Reshaping a minibinder against a bacterial four-helix bundle protein

The binder covered a mostly helical face of its target, a bacterial four-helix bundle protein. Leucine, isoleucine and phenylalanine side chains formed nonpolar patches on this surface, with glutamates, glutamines and arginines between and around them. The binder, a 93-residue miniprotein, met this face mainly through its second and fourth helices, with further contacts from its acidic first helix and the loop after it.

Target sequence: MSIQSYRELDAWKLGMELAEACYRLSQTFPTEHRYELTSQVRRAALSVPSNVAEGYGRRNRGEYLQFLGIARGSLRELETCLILAQRIEIGKGADEVLEKCDRVGRVLYGLEKSLTRSGT

Starting binder sequence: DDDDDDDDDDEEDEKDVIPALEPDATRFSDTMDKMIRILKKDFKNDKGYLKLIKQLEELQKKFKKLLKKAKTIDDFYEAQEIRNEFYLAIKNN

The two are predicted to dock like this:
């Protein structure tokens, strides 16, 4: 019996690892209003694996691809937040998290490509 | 006499996904607001960042306009293209 769960997808596994890393990194962020990026980082990071899982559960491939597109957009949002955090000097350790973002991005691309190559 | 849309199948798929697309776009809109506010506070006197901030504000305006009238998946994808432009502007500046 083949794997029947989104939890076996590399995109989901690496997305969860990314979300965990973002949670730990954002624990170091200031709580002042002018630097409040914690909620945006955590929400964007969790959106990645959440949308991978949602897409996997959909009946048709078009919907699966649409949710993977949402995950990709959330990854871009997360990357943008992390780059900003570095520029305002609150994101020590963000380079390692950005490397995880790159890895997740590559796996998302591969998954999307495999679904479009399969056709209907 | 009527011009029928021959893409009815695509519109059905759009309706099934749109409830997920709308909250995602709204969340990004809030993120843009926060990022621009941070940049203005920390870099308001930096000439290079003023140019970036103006660019980001124009992207934000375009995004909010598209989101306000978005009804189809293609509309939301057009808005999502702005998200990528926002990312690239920050990354490359």
């Amino acid at each position: 019996m083949s794997i029947q769960s989104y939890r076996e997808l590399d995109a989901w596994k690496l997305g969860m690892e990314l979300a965990e890393a973002c949670y730990r990194l954002s624990q170091t962020f200031p709580t002042e209003h002018r630097y409040e990026l914690t909620s945006q980082v955590r929400r964007a990071a969790l959106s990645v694996p959440s949308n991978v899982a949602e897409g996997y559960g959909r009946r048709n491939r078009g919907e699966y691809l649409q949710f993977l597109g949402i995950a990709r957009g959330s990854l871009r949002e997360l990357e943008t937040c992390l780059i900003l955090a570095q520029r305002i000097e609150i994101g020590k350790g963000a380079d390692e998290v950005l490397e995880k973002c790159d890895r997740v991005g590559r796996v998302l691309y591969g998954l999307e490509k495999s679904l479009t190559r399969s056709g209907t | 006499d009527d011009d029928d849309d021959d893409d009815d199948d695509d519109e059905e798929d759009e309706k099934d996904v749109i409830p997920a697309l709308e909250p995602d776009a709204t969340r990004f809109s809030d993120t843009m607001d926060k990022m621009i506010r941070i940049l203005k506070k920390d870099f308001k006197n930096d000439k290079g960042y003023l140019k970036l901030i103006k660019q980001l504000e124009e992207l934000q305006k375009k995004f909010k306009k598209l989101l306000k009238k978005a009804k189809t998946i293609d509309d939301f994808y057009e808005a999502q293209e702005i998200r990528n432009e926002f990312y690239l502007a920050i990354k490359n500046n």

All structures and binding effects described here were predicted by computer, and none was measured in a laboratory. At each step, a script made one or more replacements in the parent sequence, meaning the best design up to that point, and the variant was compared with that parent.

The first step, Lys34Tyr, made for a worse predicted binder. In the binder's second helix, Lys34 had rested against target Gln40. The tyrosine instead hydrogen-bonded to target His33 and the backbone of Leu37, and lay against Glu36 and Leu37. Meanwhile, binder Phe28, Ile38 and Phe86 lost contact with target Glu77, Leu37 and Thr80, respectively. The bulky ring may have made its own contacts at the expense of the surrounding fit.

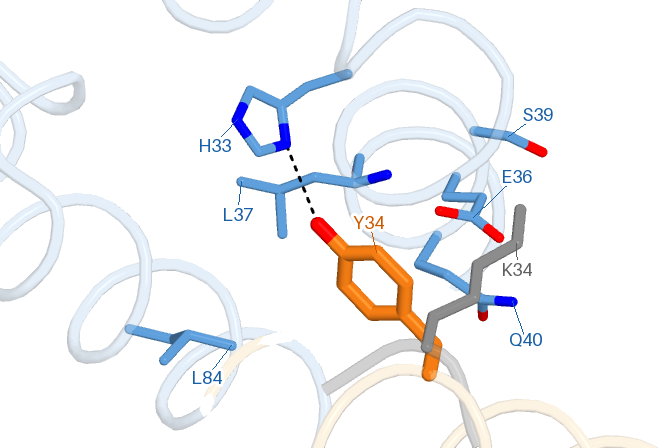
Lys34Tyr near target His33, Glu36, Leu37 and Gln40, with the old side chain gray, the new one orange and the target's residues blue. Throughout, dashed lines are the polar contacts of just the one model drawn; the text follows the consensus of the predictions, so the two can differ.

With Arg83Lys + Tyr87Asn, interaction with the target was predicted to be disfavoured. Both positions lay in the binder's fourth helix. Lys83 kept the arginine's hydrogen bond to the backbone of target Gly73. Tyr87 had spread across target Arg76, Glu79 and Thr80, whereas the small, polar asparagine reached only Thr80, to which it hydrogen-bonded. Binder Phe86 and Ile90 also lost packing. Reduced nonpolar coverage was a plausible cause, although neither replacement was tested alone.

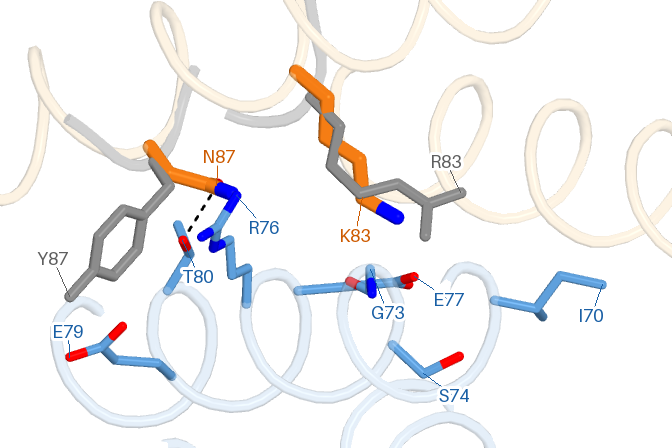
Arg83Lys + Tyr87Asn near target Gly73, Arg76, Glu79 and Thr80.

In simulations of the complex, the Asp16Val variant was predicted to bind more favourably than the parent sequence. Asp16, in the loop after the binder's first helix, had held its negative charge close to target Glu63. Valine removed that pairing, and its backbone hydrogen-bonded to target Gln66. The loop's contacts also rearranged: binder Ile18 took over from Val17 against target Glu63 and Gln66, and binder Asp13 no longer crowded Glu63. Relief of charge repulsion probably let the loop settle better. This variant became the parent sequence.

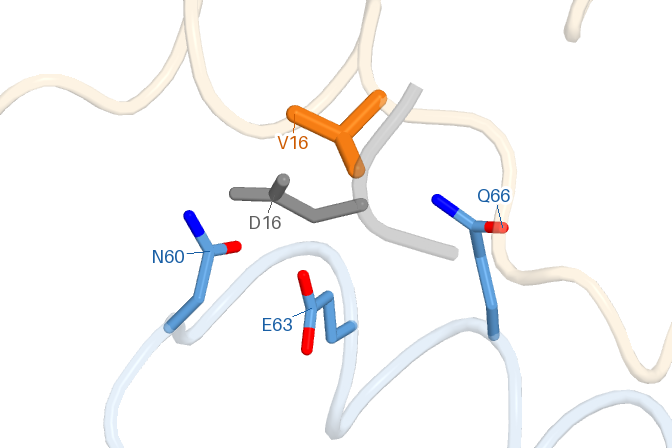
Asp16Val near target Asn60, Glu63 and Gln66, with the old binder laid onto the new pose.

Asp10Asn left predicted binding about the same. Asp10, in the binder's first helix, had no lasting contact with the target, and asparagine only grazed target Arg61 and Ser118. Removing a negative charge seemed to matter little this far out, and the parent was kept.

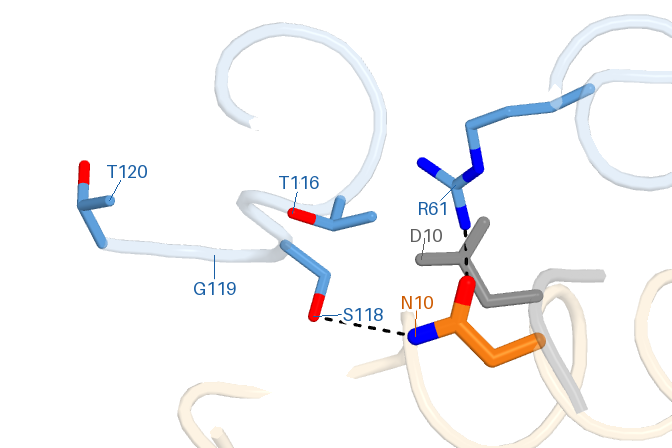
Asp10Asn near target Arg61 and Ser118.

Under the Ile18Asp variant, the modelled interaction was strongly disfavoured. In the binder's loop, Ile18 had nestled against target Glu63, Gln66 and Phe67, with a backbone hydrogen bond to Gln66. Aspartate retained only the Phe67 contact, and binder Val16 lost its own bond to Gln66. The loop had apparently lost a nonpolar anchor, and a new negative charge near target Glu63 may have added to the cost.

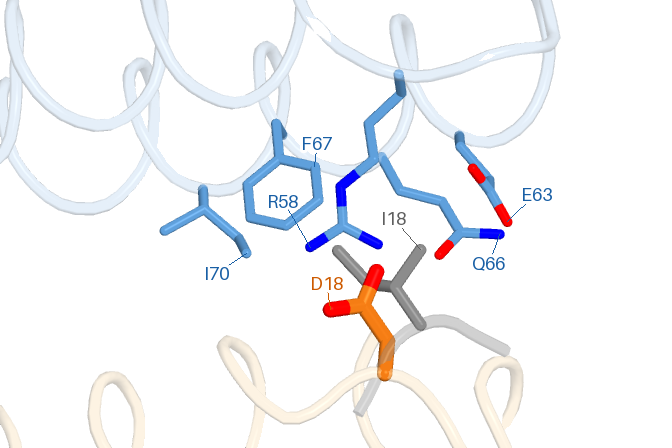
Ile18Asp near target Glu63, Gln66 and Phe67.

The Tyr87Phe variant was computed to bind about as favourably as the parent sequence and was not retained. Phenylalanine covered target Arg76, Glu77 and Thr80 just as the tyrosine did in this parent. Since the two differ only by a hydroxyl group, the position appeared to work through its nonpolar bulk. A new salt bridge elsewhere, from binder Asp42 to target Arg34, brought no net gain.

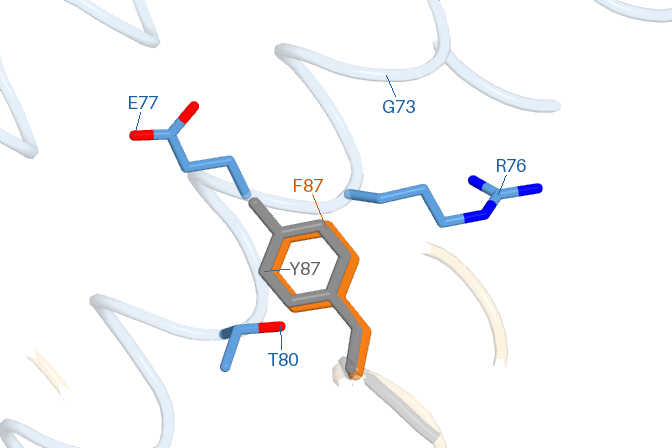
Tyr87Phe near target Arg76, Glu77 and Thr80.

Ile18Ala made for a far worse predicted binder. Alanine kept no persistent contact with the target, losing both the packing against target Glu63, Gln66 and Phe67 and the backbone bond to Gln66. Because alanine is uncharged, repulsion could not account for both results at position 18. The likelier shared cause was loss of the large hydrophobic side chain, which may also have held the backbone in position to bond.

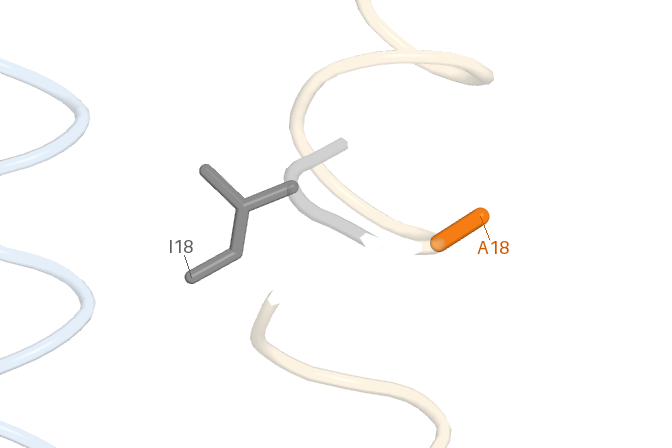
Ile18Ala, with the old binder laid onto the new pose and no target residue close enough to be drawn.

With Asp42Tyr, interaction with the target was predicted to be favoured. Near the end of the binder's second helix, Asp42 had leaned on target Ile88, a nonpolar partner ill suited to a carboxylate. Tyrosine kept that contact and extended to target His33, lying against it and forming a hydrogen bond. Binder Tyr49 also gained a hydrogen bond to target Arg87. A ring with a polar tip seemed to suit this mixed patch, and the replacement joined Asp16Val in the parent sequence.

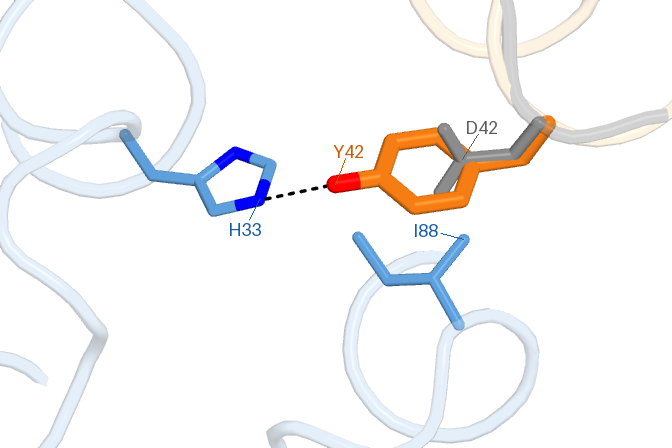
Asp42Tyr near target His33 and Ile88.

The Lys34Phe + Met35Arg variant was predicted to bind less favourably than the parent sequence. Phe34 escaped the lysine's like-charge pairing with target Arg43 and touched Glu36, Leu37 and Gln40. Arg35 kept the methionine's contacts with target Thr80 and Leu84, adding a hydrogen bond to Gln40 and a salt bridge to Glu77. However, binder Thr31 lost its hydrogen bond to target Glu77. Placing a charge beside Leu84 may have been costly, as may a ring at position 34 again, but the two effects could not be separated.

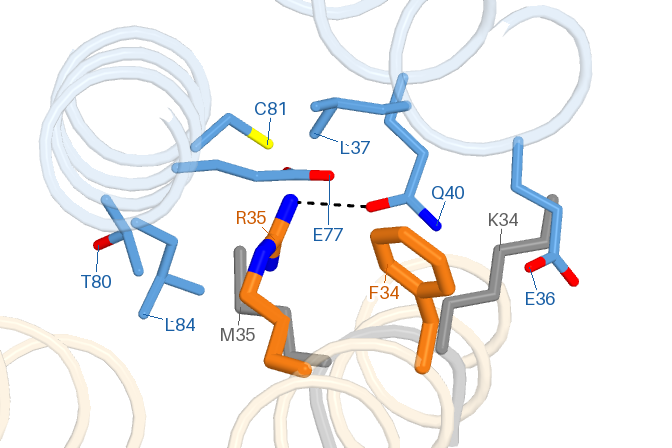
Lys34Phe + Met35Arg near target Glu36, Leu37, Gln40, Glu77, Thr80 and Leu84.

Asp30Lys gave an essentially unchanged binder in the predictions. Although position 30 belonged to the binder's second helix, neither side chain engaged the target consistently, so the reversed charge presumably had nothing to act on. The parent stayed as it was.

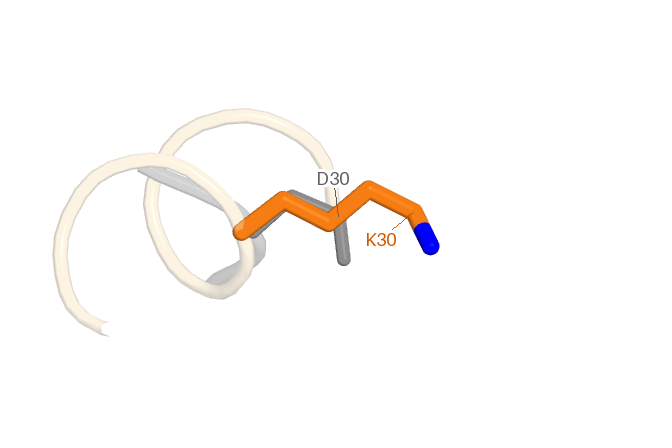
Asp30Lys, with no target residue close enough to be drawn.

Under Asn93Gln, the computed interaction was largely unaffected. Both amides, at the binder's C-terminus, only brushed target Arg87, so the extra length added little. The salt bridge from binder Arg27 to target Glu77 also disappeared without an evident penalty. The replacement was not kept.

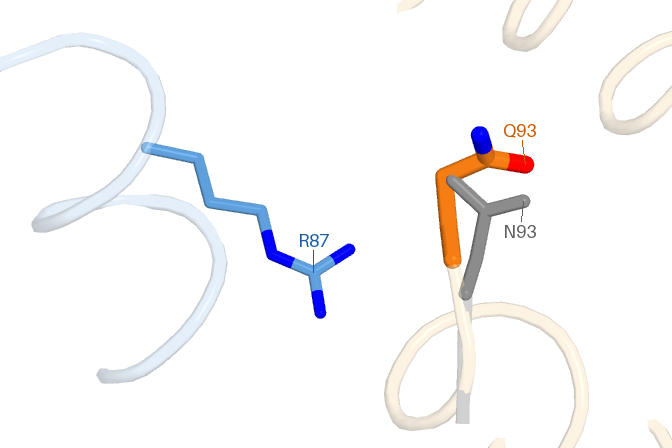
Asn93Gln near target Arg87.

From simulations of the complex, the Glu12Ser + Ile90Ala variant was expected to bind less favourably than the parent sequence. Glu12, in the binder's first helix, had only skimmed target Asn60, and serine made no regular contact. In the fourth helix, Ile90 had fitted against target Thr80 and Leu84. Alanine gave up both, keeping just the backbone hydrogen bond to target Arg87, while binder Tyr49 lost its bond to that arginine. The missing hydrophobic packing was the more plausible cause, though it was not isolated.

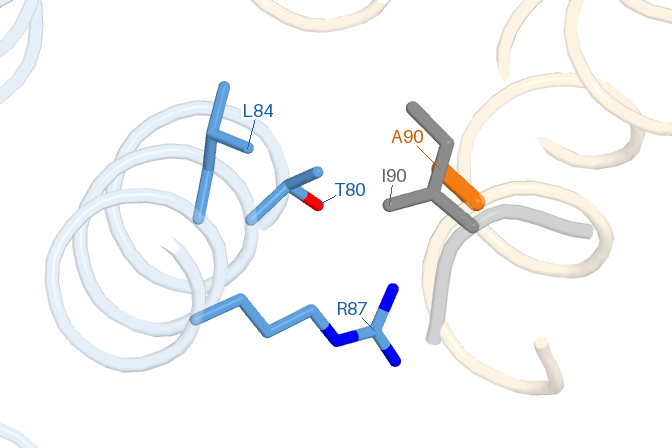
Ile90Ala near target Thr80, Leu84 and Arg87.

Glu11Arg made no appreciable difference to predicted binding and was set aside. This position in the binder's first helix stayed clear of the target with either charge, which probably explained the indifference.

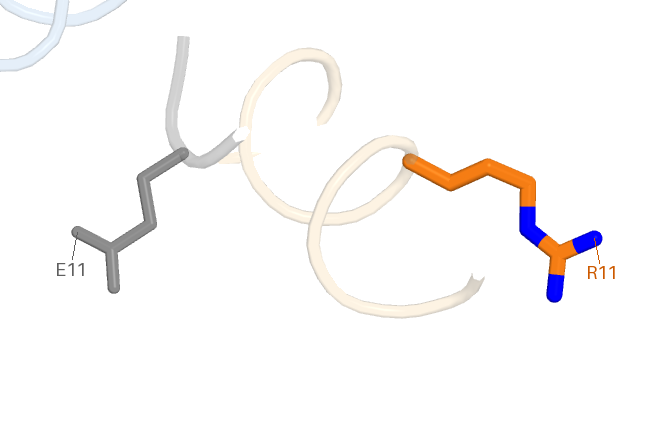
Glu11Arg, with the old binder laid onto the new pose and no target residue close enough to be drawn.

With Gln80Arg, the interaction was likewise predicted to be unaffected, and the parent was kept. Gln80, in the binder's fourth helix, had made glancing contact with target Gly69 and Gly73, and arginine grazed only Gly69. Glycines offered no side chain for the new charge to pair with.

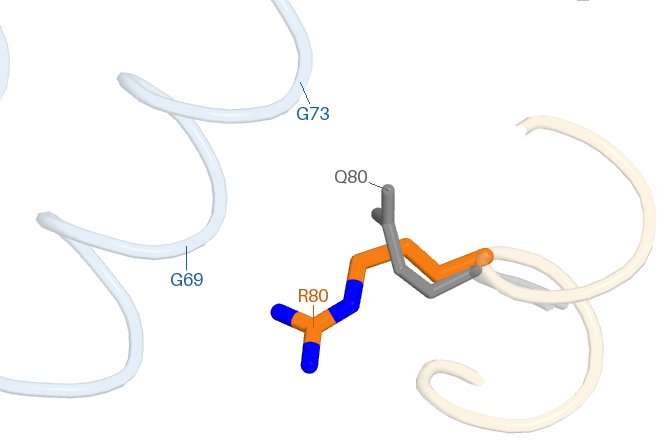
Gln80Arg near target Gly69 and Gly73.

The Asp13Asn variant was computed to bind about as favourably as the parent sequence, which remained in place. Asp13 had hydrogen-bonded to target Asn60 in the starting design, but by now only brushed it, and asparagine made no sustained contact. With the aspartate already away from target Glu63, there was probably little repulsion left to relieve.

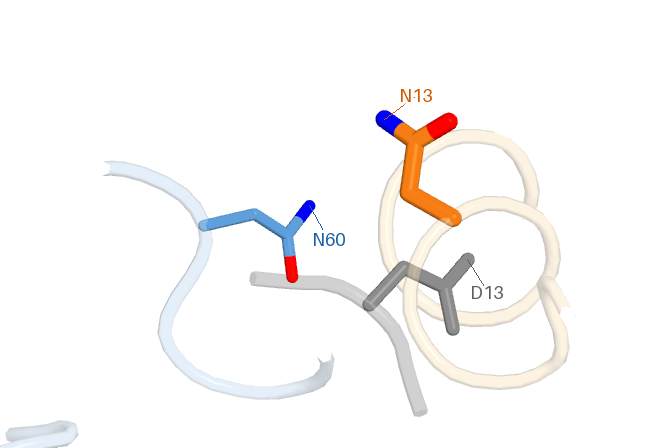
Asp13Asn near target Asn60.

Glu12Arg + Asn84Ser produced a binder predicted to be about equal to the parent, and neither replacement was adopted. Arg12 lost the glutamate's faint contact with target Asn60. In the binder's fourth helix, Asn84 had hydrogen-bonded to target Arg76, which the shorter serine scarcely reached. That bond appeared dispensable, perhaps because water can satisfy such polar groups equally well.

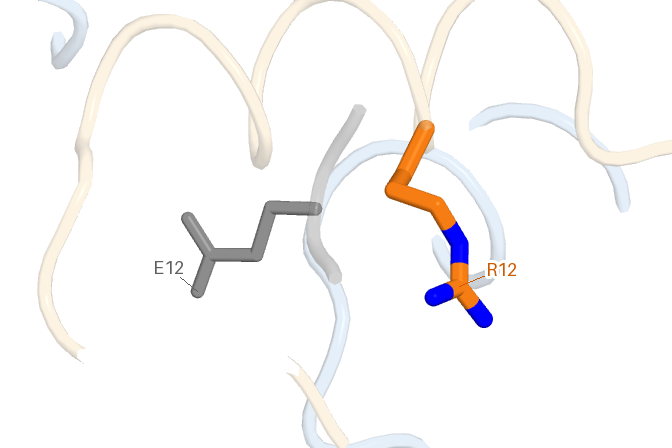
Glu12Arg, with the old binder laid onto the new pose and no target residue close enough to be drawn.

Under Leu21Pro + Ile90Asn, the modelled interaction was strongly disfavoured. Leu21, early in the binder's second helix, had touched target Gln66 and Ile70, while proline retained only Ile70. Asn90 kept the contact with target Thr80 and the backbone bond to Arg87, but lost Leu84. The binder shifted on the target, with its Val16 losing the bond to target Gln66 and its Ile18 leaving Glu63 and Phe67. Proline restricts the backbone and asparagine is a poor partner for leucine, so either or both could have been responsible.

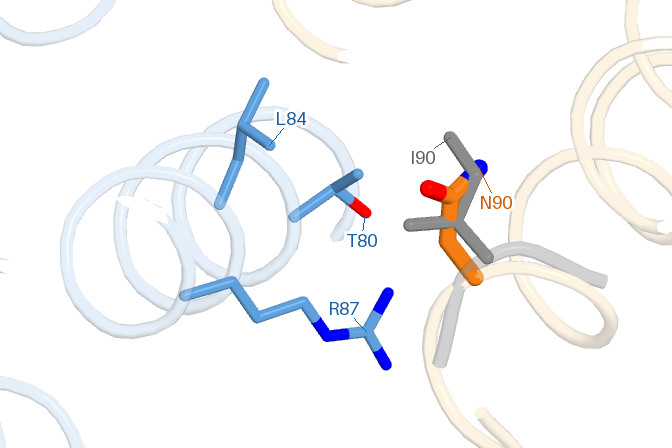
Ile90Asn near target Thr80, Leu84 and Arg87.

The Asp13Ser variant roughly matched the parent sequence in predicted binding and was not carried forward. Serine, like aspartate, only skimmed target Asn60. Together with the asparagine result, this suggested that binder position 13 had become peripheral.

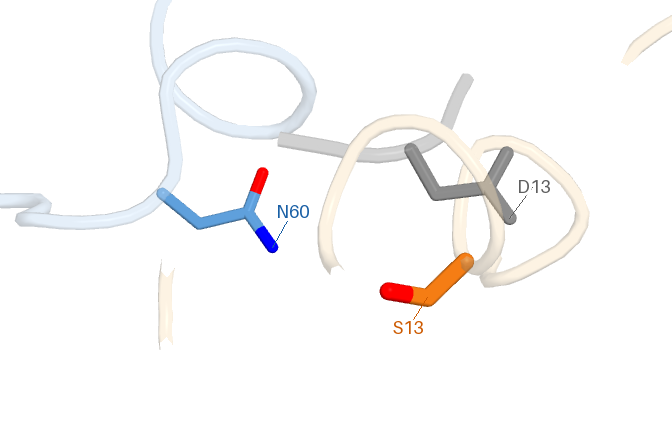
Asp13Ser near target Asn60.

Ile38Leu + Tyr87Leu made for a better predicted binder. In the binder's second helix, Ile38 had touched target Glu36 and Leu37, whereas leucine met target Leu84, which binder Leu39 ceased to touch. Leu87 covered target Arg76, Glu77 and Thr80 as the tyrosine had, so a ring was not required there. Nearby, binder Arg83 gained a hydrogen bond to the backbone of target Gly73 and a salt bridge to Glu77. The leucines may have let both helices seat more closely, but neither could be credited alone. Both were carried forward.

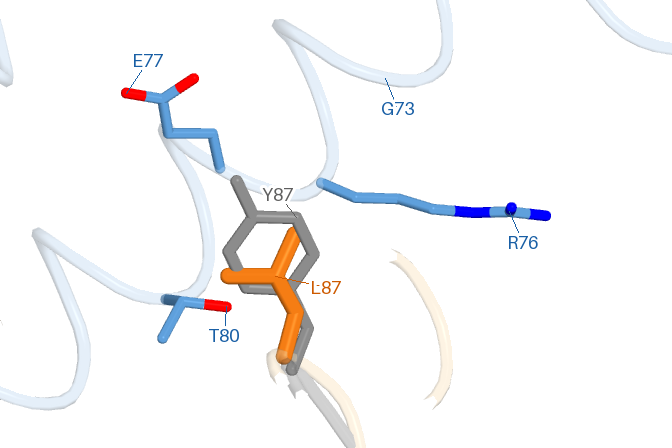
Tyr87Leu near target Gly73, Arg76, Glu77 and Thr80.

That variant was the best design overall, carrying Asp16Val + Ile38Leu + Asp42Tyr + Tyr87Leu. It was predicted to bind far better than the starting design, and its interface was modelled with confidence.

Final binder sequence: DDDDDDDDDDEEDEKVVIPALEPDATRFSDTMDKMIRLLKKYFKNDKGYLKLIKQLEELQKKFKKLLKKAKTIDDFYEAQEIRNEFLLAIKNN

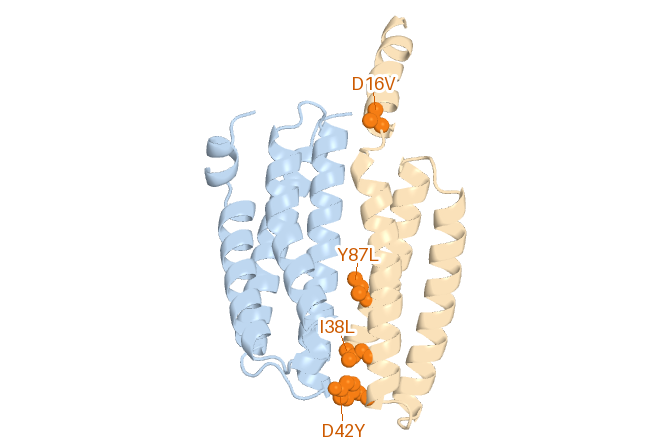
The whole final complex, with the target pale blue, the binder pale orange and the side chains that differ from the start as orange spheres.

Taken together, the predictions favoured well-fitted nonpolar side chains at separate sites along this face. At target Glu63, Gln66 and Phe67, they favoured a large hydrophobic residue at binder position 18 and an uncharged one at 16, with both backbones bonding to Gln66. At target His33 and Ile88, they favoured tyrosine over aspartate at binder position 42. Around target Thr80 and Leu84, the best design used binder Met35, Leu38, Leu87 and Ile90, with binder Leu21 covering target Ile70, although the evidence for these came largely from paired replacements. Its polar contacts included binder Arg27, Thr31 and Arg83 around target Glu77.

The predictions argued against shrinking binder Ile18 or placing an acid beside target Glu63. More tentatively, they argued against aromatic rings at binder position 34, arginine at 35, proline at 21, and small or polar residues at 87 and 90. The replacements tried at binder positions 10, 11, 13, 30, 80 and 93 offered no predicted gain, and extra hydrogen bonds or salt bridges did not by themselves improve a design. What the predictions favoured most consistently on this target was keeping the nonpolar anchors in place, with polar contacts arranged around them.